Supplementary note: single and paired replacements in a nanobody against an SRPBCC family protein

Target, an SRPBCC family protein from Gammaproteobacteria (possibly one domain of it): MTQRLQICETLPLPIDVAFARLADHQRLGAALGVPVKRTRDGEGDVNGLGSVRTIGFRPLEVDETITRFDPPSRIDYRISRGSPLRDHRASIIFSANGNATEVTWNIEFDTTPRLLGPVVNRALGLGLRHALRKIGRSA
Starting nanobody, numbered sequentially along the chain: QVQLQESGGGLVQPGGSLRLSCAASGSISSLWVLGWYRQAPGKQRELVAAIFYIGIIDYADSVKGRFTISRDNAKNTVYLQMNSLKPEDTAVYYCTAYSSLRNRLYWGQGTQVTVSS

This is the structural model for those sequences.
């Protein structure tokens, strides 16, 4: 069962600021309220293409790898280790709207336990929307 | 393997309260999500509440404000406090646990909750 999630939020931030905040792995982790560390630096930008963030605590850690990094408009990533989510892919798309930024966050994944998928989908939606609002309000 | 033992079901009048408990044992260090599902006669099994090991909690809309999920990590027990019970809450309630290491969703045997009108 493929799960699809789209979150749309307008952040009261210029696009370069919104992009930089969401690109920063540790800042994103703080907004989500979960432990995040960068465990591999990206090429050119330490949070950019090929960078890896490790989320959570052992033995439940998950790695996410940045697969596309196009400042200021787009970040793609995927789960690369540790999660039961199959065929996971995600994009964060930034569009200027005056002095604000429209953020569209798309996530797709499958789960083997059929009933797990909707629970994970709802939890991600709640957590990511909260994190976006927090990032938009912080200085 | 994970074993789930439920308790606390029963018969209650509308407006009453019950507290369900679910003790988890076995290979429990990898439990990513703990929760409760319910199934009423003639209906599909539905999520009631879930709690993730990182603290995220999700409730079905039909129980928000009336039910509270919580956990005691020292006892590996999850609780469902059910207040303001309605006849529509009558169902078999199942404890569930998802193990990320086993990639498997485990189920308790279920406990009957009956709210008589």
């Amino acid at each position: 069962m493929t799960q699809r999630l789209q979150i749309c939020e307008t952040l009261p931030l210029p696009i370069d600021v919104a992009f930089a905040r969401l690109a920063d792995h540790q800042r994103l982790g703080a907004a989500l309220g979960v432990p995040v560390k960068r465990t591999r630096d990206g090429e050119g930008d330490v949070n950019g293409l090929g960078s890896v963030r490790t989320i959570g605590f052992r033995p439940l850690e998950v790695d996410e790898t940045i697969t596309r990094f196009d400042p200021p408009s787009r970040i793609d990533y995927r789960i690369s280790r540790g999660s039961p989510l199959r065929d996971h892919r995600a994009s964060i798309i930034f569009s200027a709207n005056g002095n604000a930024t429209e953020v569209t966050w798309n996530i797709e994944f499958d789960t083997t336990p059929r009933l797990l998928g909707p629970v994970v989908n709802r939890a991600l939606g709640l957590g990511l929307r909260h994190a976006l609002r927090k990032i938009g309000r912080s200085a | 393997q994970v074993q789930l033992q439920e308790s606390g079901g029963g018969l209650v009048q509308p407006g009453g309260s019950l507290r369900l408990s679910c003790a988890a044992s076995g290979s429990i260090s990898s439990l990513w999500v703990l929760g409760w599902y319910r199934q009423a006669p003639g209906k599909q099994r539905e999520l009631v509440a879930a709690i993730f090991y990182i603290g995220i909690i999700d409730y079905a809309d039909s129980v928000k404000g009336r039910f509270t999920i919580s956990r005691d990590n020292a006892k590996n027990t999850v609780y469902l406090q059910m207040n303001s019970l309605k006849p529509e809450d009558t169902a078999v309630y199942y404890c569930t646990a998802y193990s990320s290491l086993r990639n498997r969703l485990y189920w308790g045997q279920g406990t009957q909750v009956t709210v008589s009108s």

All structures and binding effects described here are computed predictions; none has been measured in the laboratory.

1. The first mutant carries p.Ser30Gly in CDR1. Predicted affinity for the target after p.Ser30Gly: essentially unchanged. The parent sequence therefore stays as it is. Ser30 only grazes Leu60, in a loop of the target, and Gly30 does the same. Removing so small a side chain probably costs little because it contributes little contact to begin with.

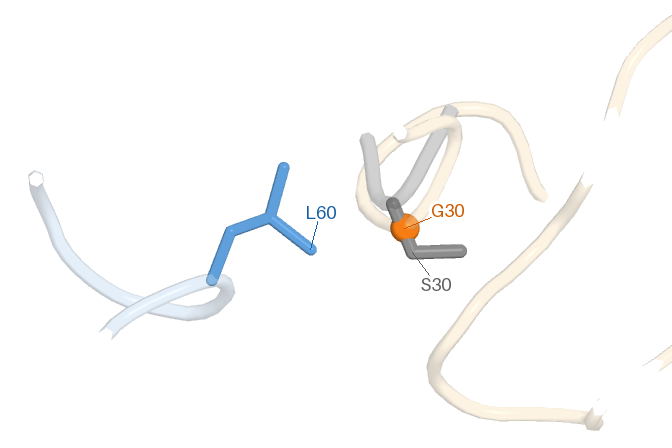
Close-up of p.Ser30Gly near target Leu60, with the old side chain in gray, the new one in orange and the target in blue. The close-ups each come from a single predicted structure, whose polar contacts are dashed; some don't hold up in repeat predictions, and the text doesn't count them.

2. The second mutant carries p.Tyr53Ala in CDR2. Of the two, the parent sequence and the p.Tyr53Ala variant, the better predicted binder of the target is the parent sequence, which is retained. In the parent, the Tyr53 side chain hydrogen-bonds to the backbone of the target's Phe57 and Leu60 and lies against both residues. The mutant's complex is not modelled reliably enough for its contacts to be read. A likely reason for the loss is that alanine has neither an aromatic ring nor a polar group with which to replace these interactions.

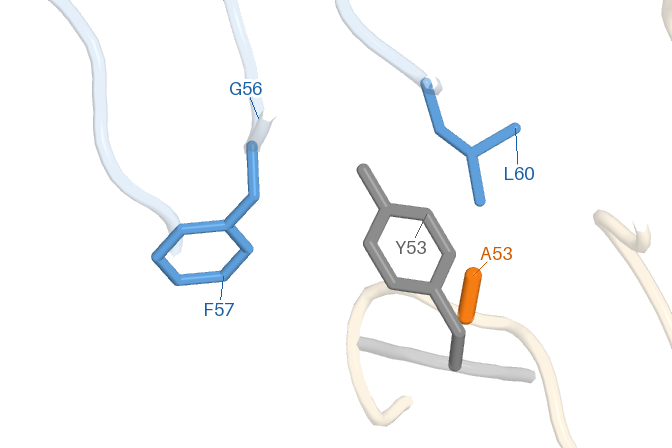
Close-up of p.Tyr53Ala, with target residues Gly56, Phe57 and Leu60.

3. The third mutant combines p.Tyr53Leu and p.Asp58Glu, both in CDR2. If the two are made together, binding to the target is predicted to be poorer, and neither is carried forward. Tyr53 makes the interactions described above, while Asp58 forms a salt bridge with Arg122, on a helix of the target. Again the model gives no dependable placement, so the new contacts are unknown. Leucine is greasy but cannot hydrogen-bond through its side chain, which may contribute. Glutamate keeps the negative charge on a longer side chain, and its separate effect cannot be told from this pair.

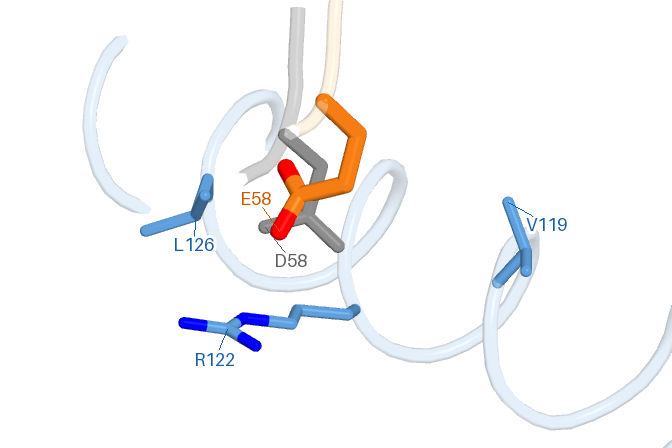
Close-up of p.Asp58Glu, with target residues Val119, Arg122 and Leu126.

4. The fourth mutant carries p.Asp58Gln alone. With p.Asp58Gln in place, the binder is predicted to underperform the parent sequence, which remains unchanged. Asp58 pairs its negative charge with the positive charge of the target's Arg122. Glutamine is polar but uncharged, so the loss of that salt bridge is the probable cause in this sequence, although the mutant's own contacts cannot be read with confidence.

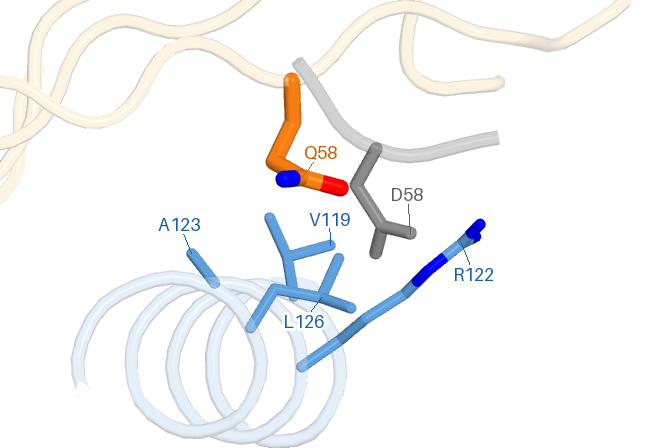
Close-up of p.Asp58Gln, with target residues Val119, Arg122, Ala123 and Leu126.

5. The fifth mutant combines p.Phe52Val in CDR2 with p.Leu105Trp in CDR3. The computed affinity flag for this pair is up, and both replacements enter the parent sequence. Phe52 lies against Val119, Val120 and Ala123 on a target helix; the smaller Val52 keeps only Ala123. Leu105 touches Pro113, whereas Trp105 reaches Leu115 and Leu116. Elsewhere, Tyr53 exchanges its hydrogen bond to the Phe57 backbone for one to the Ile55 backbone, and the hydrogen bonds made by Tyr37 and Asn103 disappear. The large aromatic surface of Trp105 against two leucines may account for the gain, but the pair is not separated, so neither replacement can be credited alone.

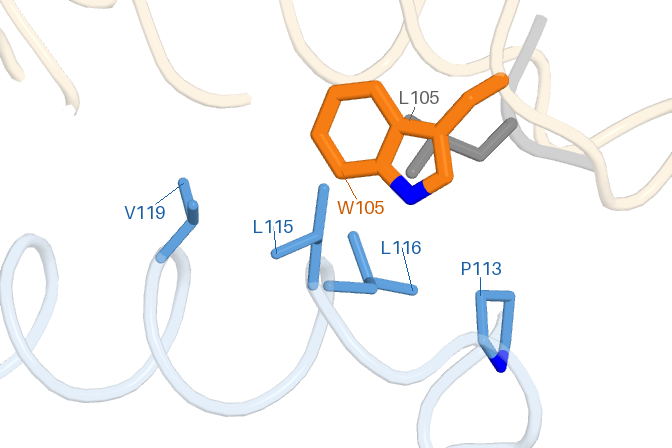
Close-up of p.Leu105Trp, with target residues Pro113, Leu115, Leu116 and Val119.

6. The sixth mutant carries p.Ser29Ile in CDR1. The binder is changed by p.Ser29Ile, and what is predicted to follow for binding is enhancement. Ile29 joins the parent sequence. Ser29 sits at the edge of the interface, glancing against Pro59 and Leu60 of the target, and Ile29 makes only a slight approach to Leu60. These contacts do not explain the improvement.

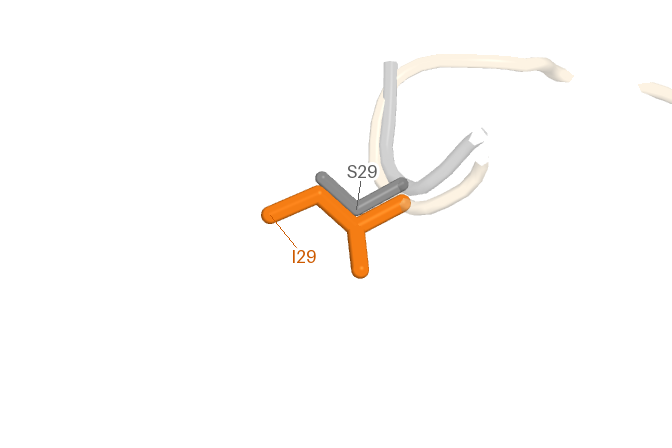
Close-up of p.Ser29Ile, with no target residue close enough to be drawn.

7. The seventh mutant combines p.Ser30Thr in CDR1 with p.Ile56Val in CDR2. Predicted affinity for the target after both replacements: reduced. Neither is kept. Thr30 gains a contact with Pro59 that Ser30 lacks, and Leu101 now also meets Leu60. Ile56, which lies against Ala123 and Gly127 on the target helix, becomes a valine that touches Ala123 only. The smaller side chain may fill this spot less well, though the pair does not show which replacement is responsible.

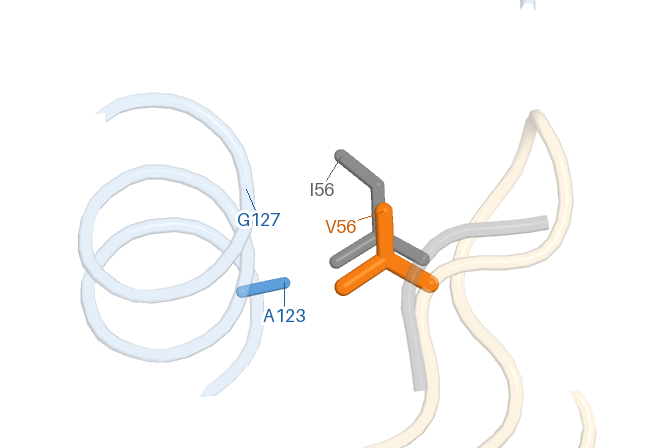
Close-up of p.Ile56Val, with target residues Ala123 and Gly127.

8. The eighth mutant combines p.Tyr53Trp and p.Asp58Val in CDR2. Of the two, the parent sequence and this variant, the better predicted binder is the variant, by a large margin, and both replacements are carried forward. Trp53 lies against Ile55 and Val62, on strands of the target, and its side chain hydrogen-bonds to the backbone of Leu60. Val58 gives up the salt bridge with Arg122 but still rests against that residue and adds Ala123. Meanwhile the binder's Asp61, in the framework, forms its own salt bridge with Arg122. That substitute charge may be why losing Asp58 is tolerated here, unlike in the glutamine mutant. The separate shares of Trp53 and Val58 remain unknown.

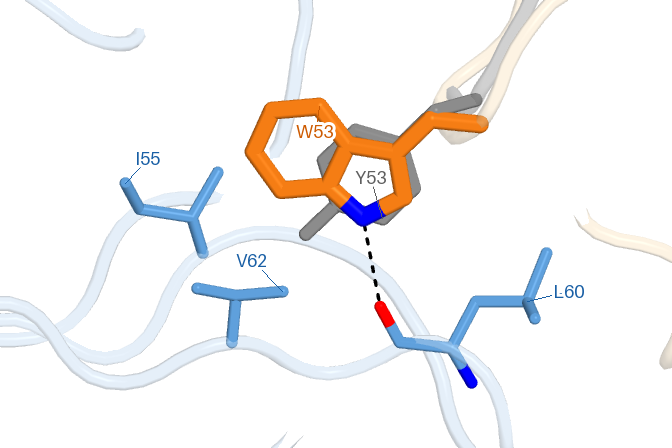
Close-up of p.Tyr53Trp, with target residues Ile55, Leu60 and Val62.

9. The ninth mutant combines p.Ser30Thr in CDR1 with p.Tyr98Gly in CDR3. If both are made, binding to the target is predicted to be much poorer, and the parent sequence stands. Thr30 again touches Pro59. Tyr98 lies against Pro84, Pro113 and Leu116 of the target, and Gly98 retains no steady contact with any of them. Trp53 also loses its hydrogen bond to the Leu60 backbone. The missing aromatic side chain at position 98 is the likeliest cause, though the pair does not prove it.

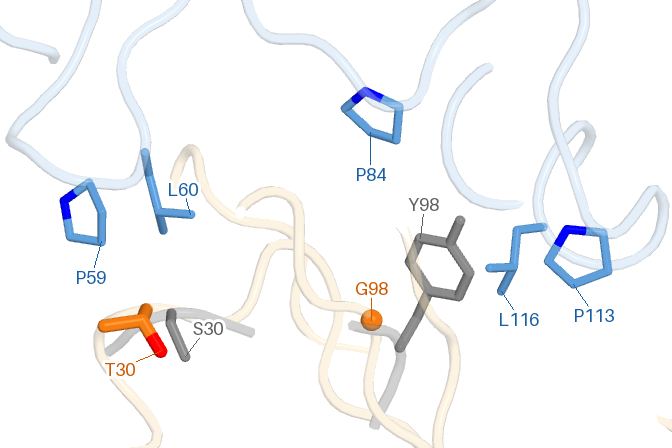
Close-up of p.Tyr98Gly and p.Ser30Thr, with target residues Pro59, Leu60, Pro84, Pro113 and Leu116.

10. The tenth mutant carries p.Ile54Phe in CDR2. With p.Ile54Phe in place, the binder is predicted to underperform the parent sequence, and Ile54 is retained. Ile54 rests against Val34, in a target loop. Phe54 keeps that contact and adds Ile55, Gly56 and Leu60, so the contacts alone do not explain the decline. The larger ring may fit at some cost that a list of contacts does not reveal.

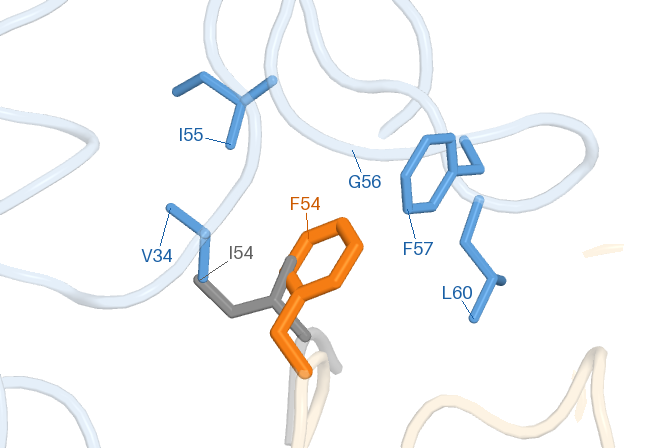
Close-up of p.Ile54Phe, with target residues Val34, Ile55, Gly56, Phe57 and Leu60.

11. The eleventh mutant combines p.Trp53Met and p.Ile54Thr in CDR2. The computed affinity flag for this pair is sharply down, and neither replacement is kept. Trp53 loses its contacts with Ile55 and Val62 and its hydrogen bond to the Leu60 backbone; Met53 touches only Leu60. Thr54 hardly meets Val34. The salt bridge between the binder's Asp61 and the target's Arg122 is lost as well. Methionine lacks both the aromatic surface and the hydrogen-bonding group of tryptophan, which plausibly matters, but the contribution of Thr54 is not isolated.

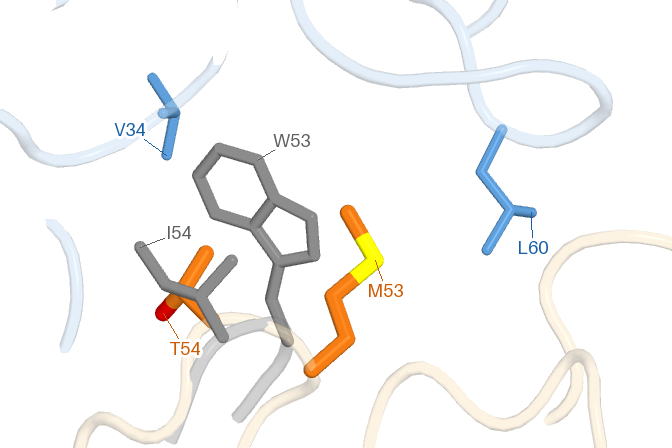
Close-up of p.Trp53Met and p.Ile54Thr, with the old binder laid onto the new pose and target residues Val34 and Leu60 drawn.

12. The twelfth mutant carries p.Leu31Phe in CDR1. The binder is changed by p.Leu31Phe, and the predicted consequence for binding is enhancement. Phe31 enters the parent sequence. Leu31 and Phe31 alike make only marginal contact with the target's Leu60. The one recorded gain is distant, where Asn103 in CDR3 now rests against Pro113. The contacts offer no clear reason for the improvement.

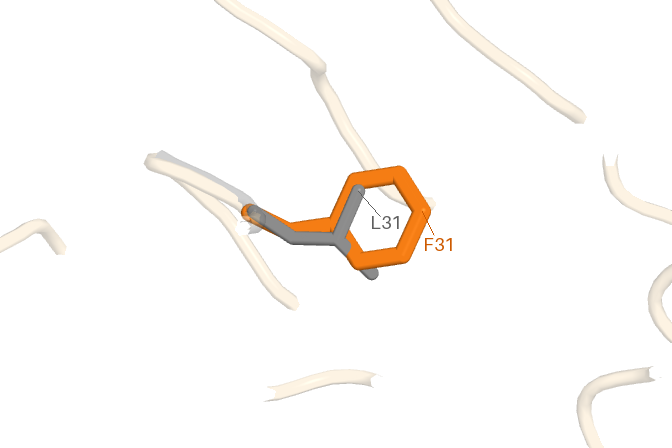
Close-up of p.Leu31Phe, with no target residue close enough to be drawn.

13. The thirteenth mutant combines p.Val33Leu in CDR1 with p.Trp53Tyr in CDR2. Predicted affinity for the target after both replacements: strongly reduced. Neither is carried forward. Val33 skims Leu116 and Val119 on the target helix, while Leu33 settles against Val119. Tyr53 hydrogen-bonds to the backbone of Ile55 and Leu60 and touches Leu60 and Val62, so it is far from idle. Asn103 loses Pro113. The contacts do not explain so large a drop; the extra bulk of Leu33 may be poorly accommodated, but the pair leaves this open.

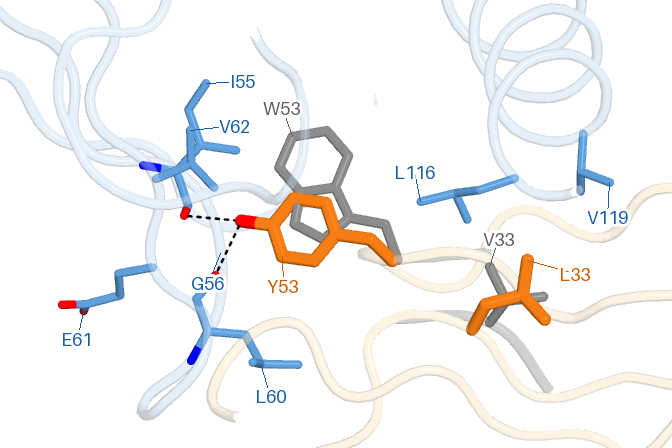
Close-up of p.Trp53Tyr and p.Val33Leu, with target residues Ile55, Gly56, Leu60, Glu61, Val62, Leu116 and Val119.

14. The fourteenth mutant carries p.Ile56Leu in CDR2. Of the two, the parent sequence and the p.Ile56Leu variant, the better predicted binder is the parent sequence, which is kept. Both side chains rest against Ala123. Around them, Trp32 exchanges Val120 for Val62, and Tyr37 loses Leu115. Leucine is the same size as isoleucine but differently branched, so shape may matter at this position.

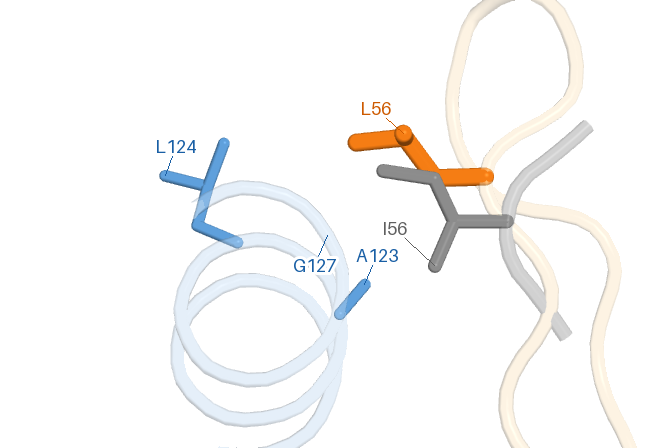
Close-up of p.Ile56Leu, with target residues Ala123, Leu124 and Gly127.

15. The fifteenth mutant carries p.Val33Phe in CDR1. If p.Val33Phe is made, binding to the target is predicted to be much poorer, and Val33 stays. Phe33 gains firm contact with Leu116 and Val119, yet Val52 loses Ala123 and Asn103 loses Pro113. The bulk of phenylalanine probably disturbs its neighbours more than its own contacts repay.

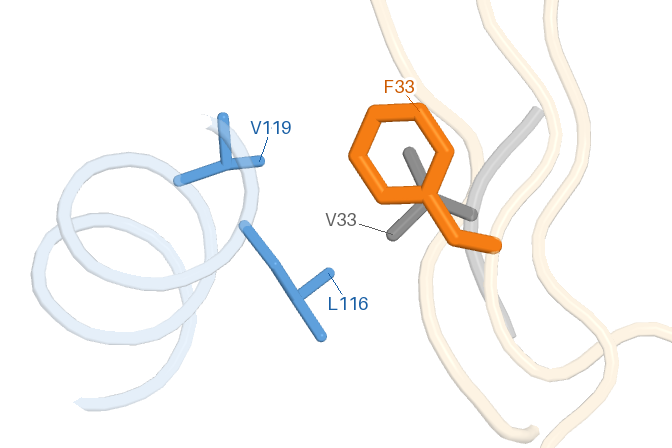
Close-up of p.Val33Phe, with target residues Leu116 and Val119.

The best design overall is thus the parent sequence as it stands after p.Leu31Phe. It differs from the start by p.Ser29Ile, p.Leu31Phe, p.Phe52Val, p.Tyr53Trp, p.Asp58Val and p.Leu105Trp, and is predicted to bind far better.

Final sequence: QVQLQESGGGLVQPGGSLRLSCAASGSIISFWVLGWYRQAPGKQRELVAAIVWIGIIVYADSVKGRFTISRDNAKNTVYLQMNSLKPEDTAVYYCTAYSSLRNRWYWGQGTQVTVSS

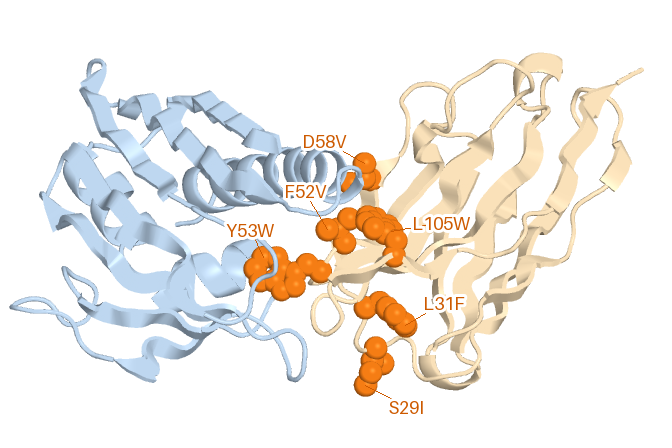
The whole final complex, with the target in pale blue, the binder in pale orange and the side chains that differ from the start as orange spheres.

What the predictions favor is a largely hydrophobic binder surface with a few well-placed polar groups. Position 53 wants a large aromatic side chain that can also hydrogen-bond to the target's loop backbone: alanine alone is poorer, and leucine and methionine appear only in poorer pairs. Tryptophan seems preferable to tyrosine, although both comparisons involve a second replacement. Tyr98 appears to be needed against Pro84, Pro113 and Leu116, and Trp105 suits Leu115 and Leu116, each with the doubt of a paired test. Arg122 favors a negative charge nearby: Asp58 supplies it at first and Asp61 later, when Val58 is present. Positions 54 and 56 favor isoleucine, and position 33 favors the compact valine; phenylalanine at 33 is especially costly. At the rim, Ile29 and Phe31 help for reasons the contacts do not show, while glycine at 30 is neutral. The pattern to avoid is added bulk at 33 or 54, even where it brings new contacts, and the loss of aromatic surface at 53 or 98.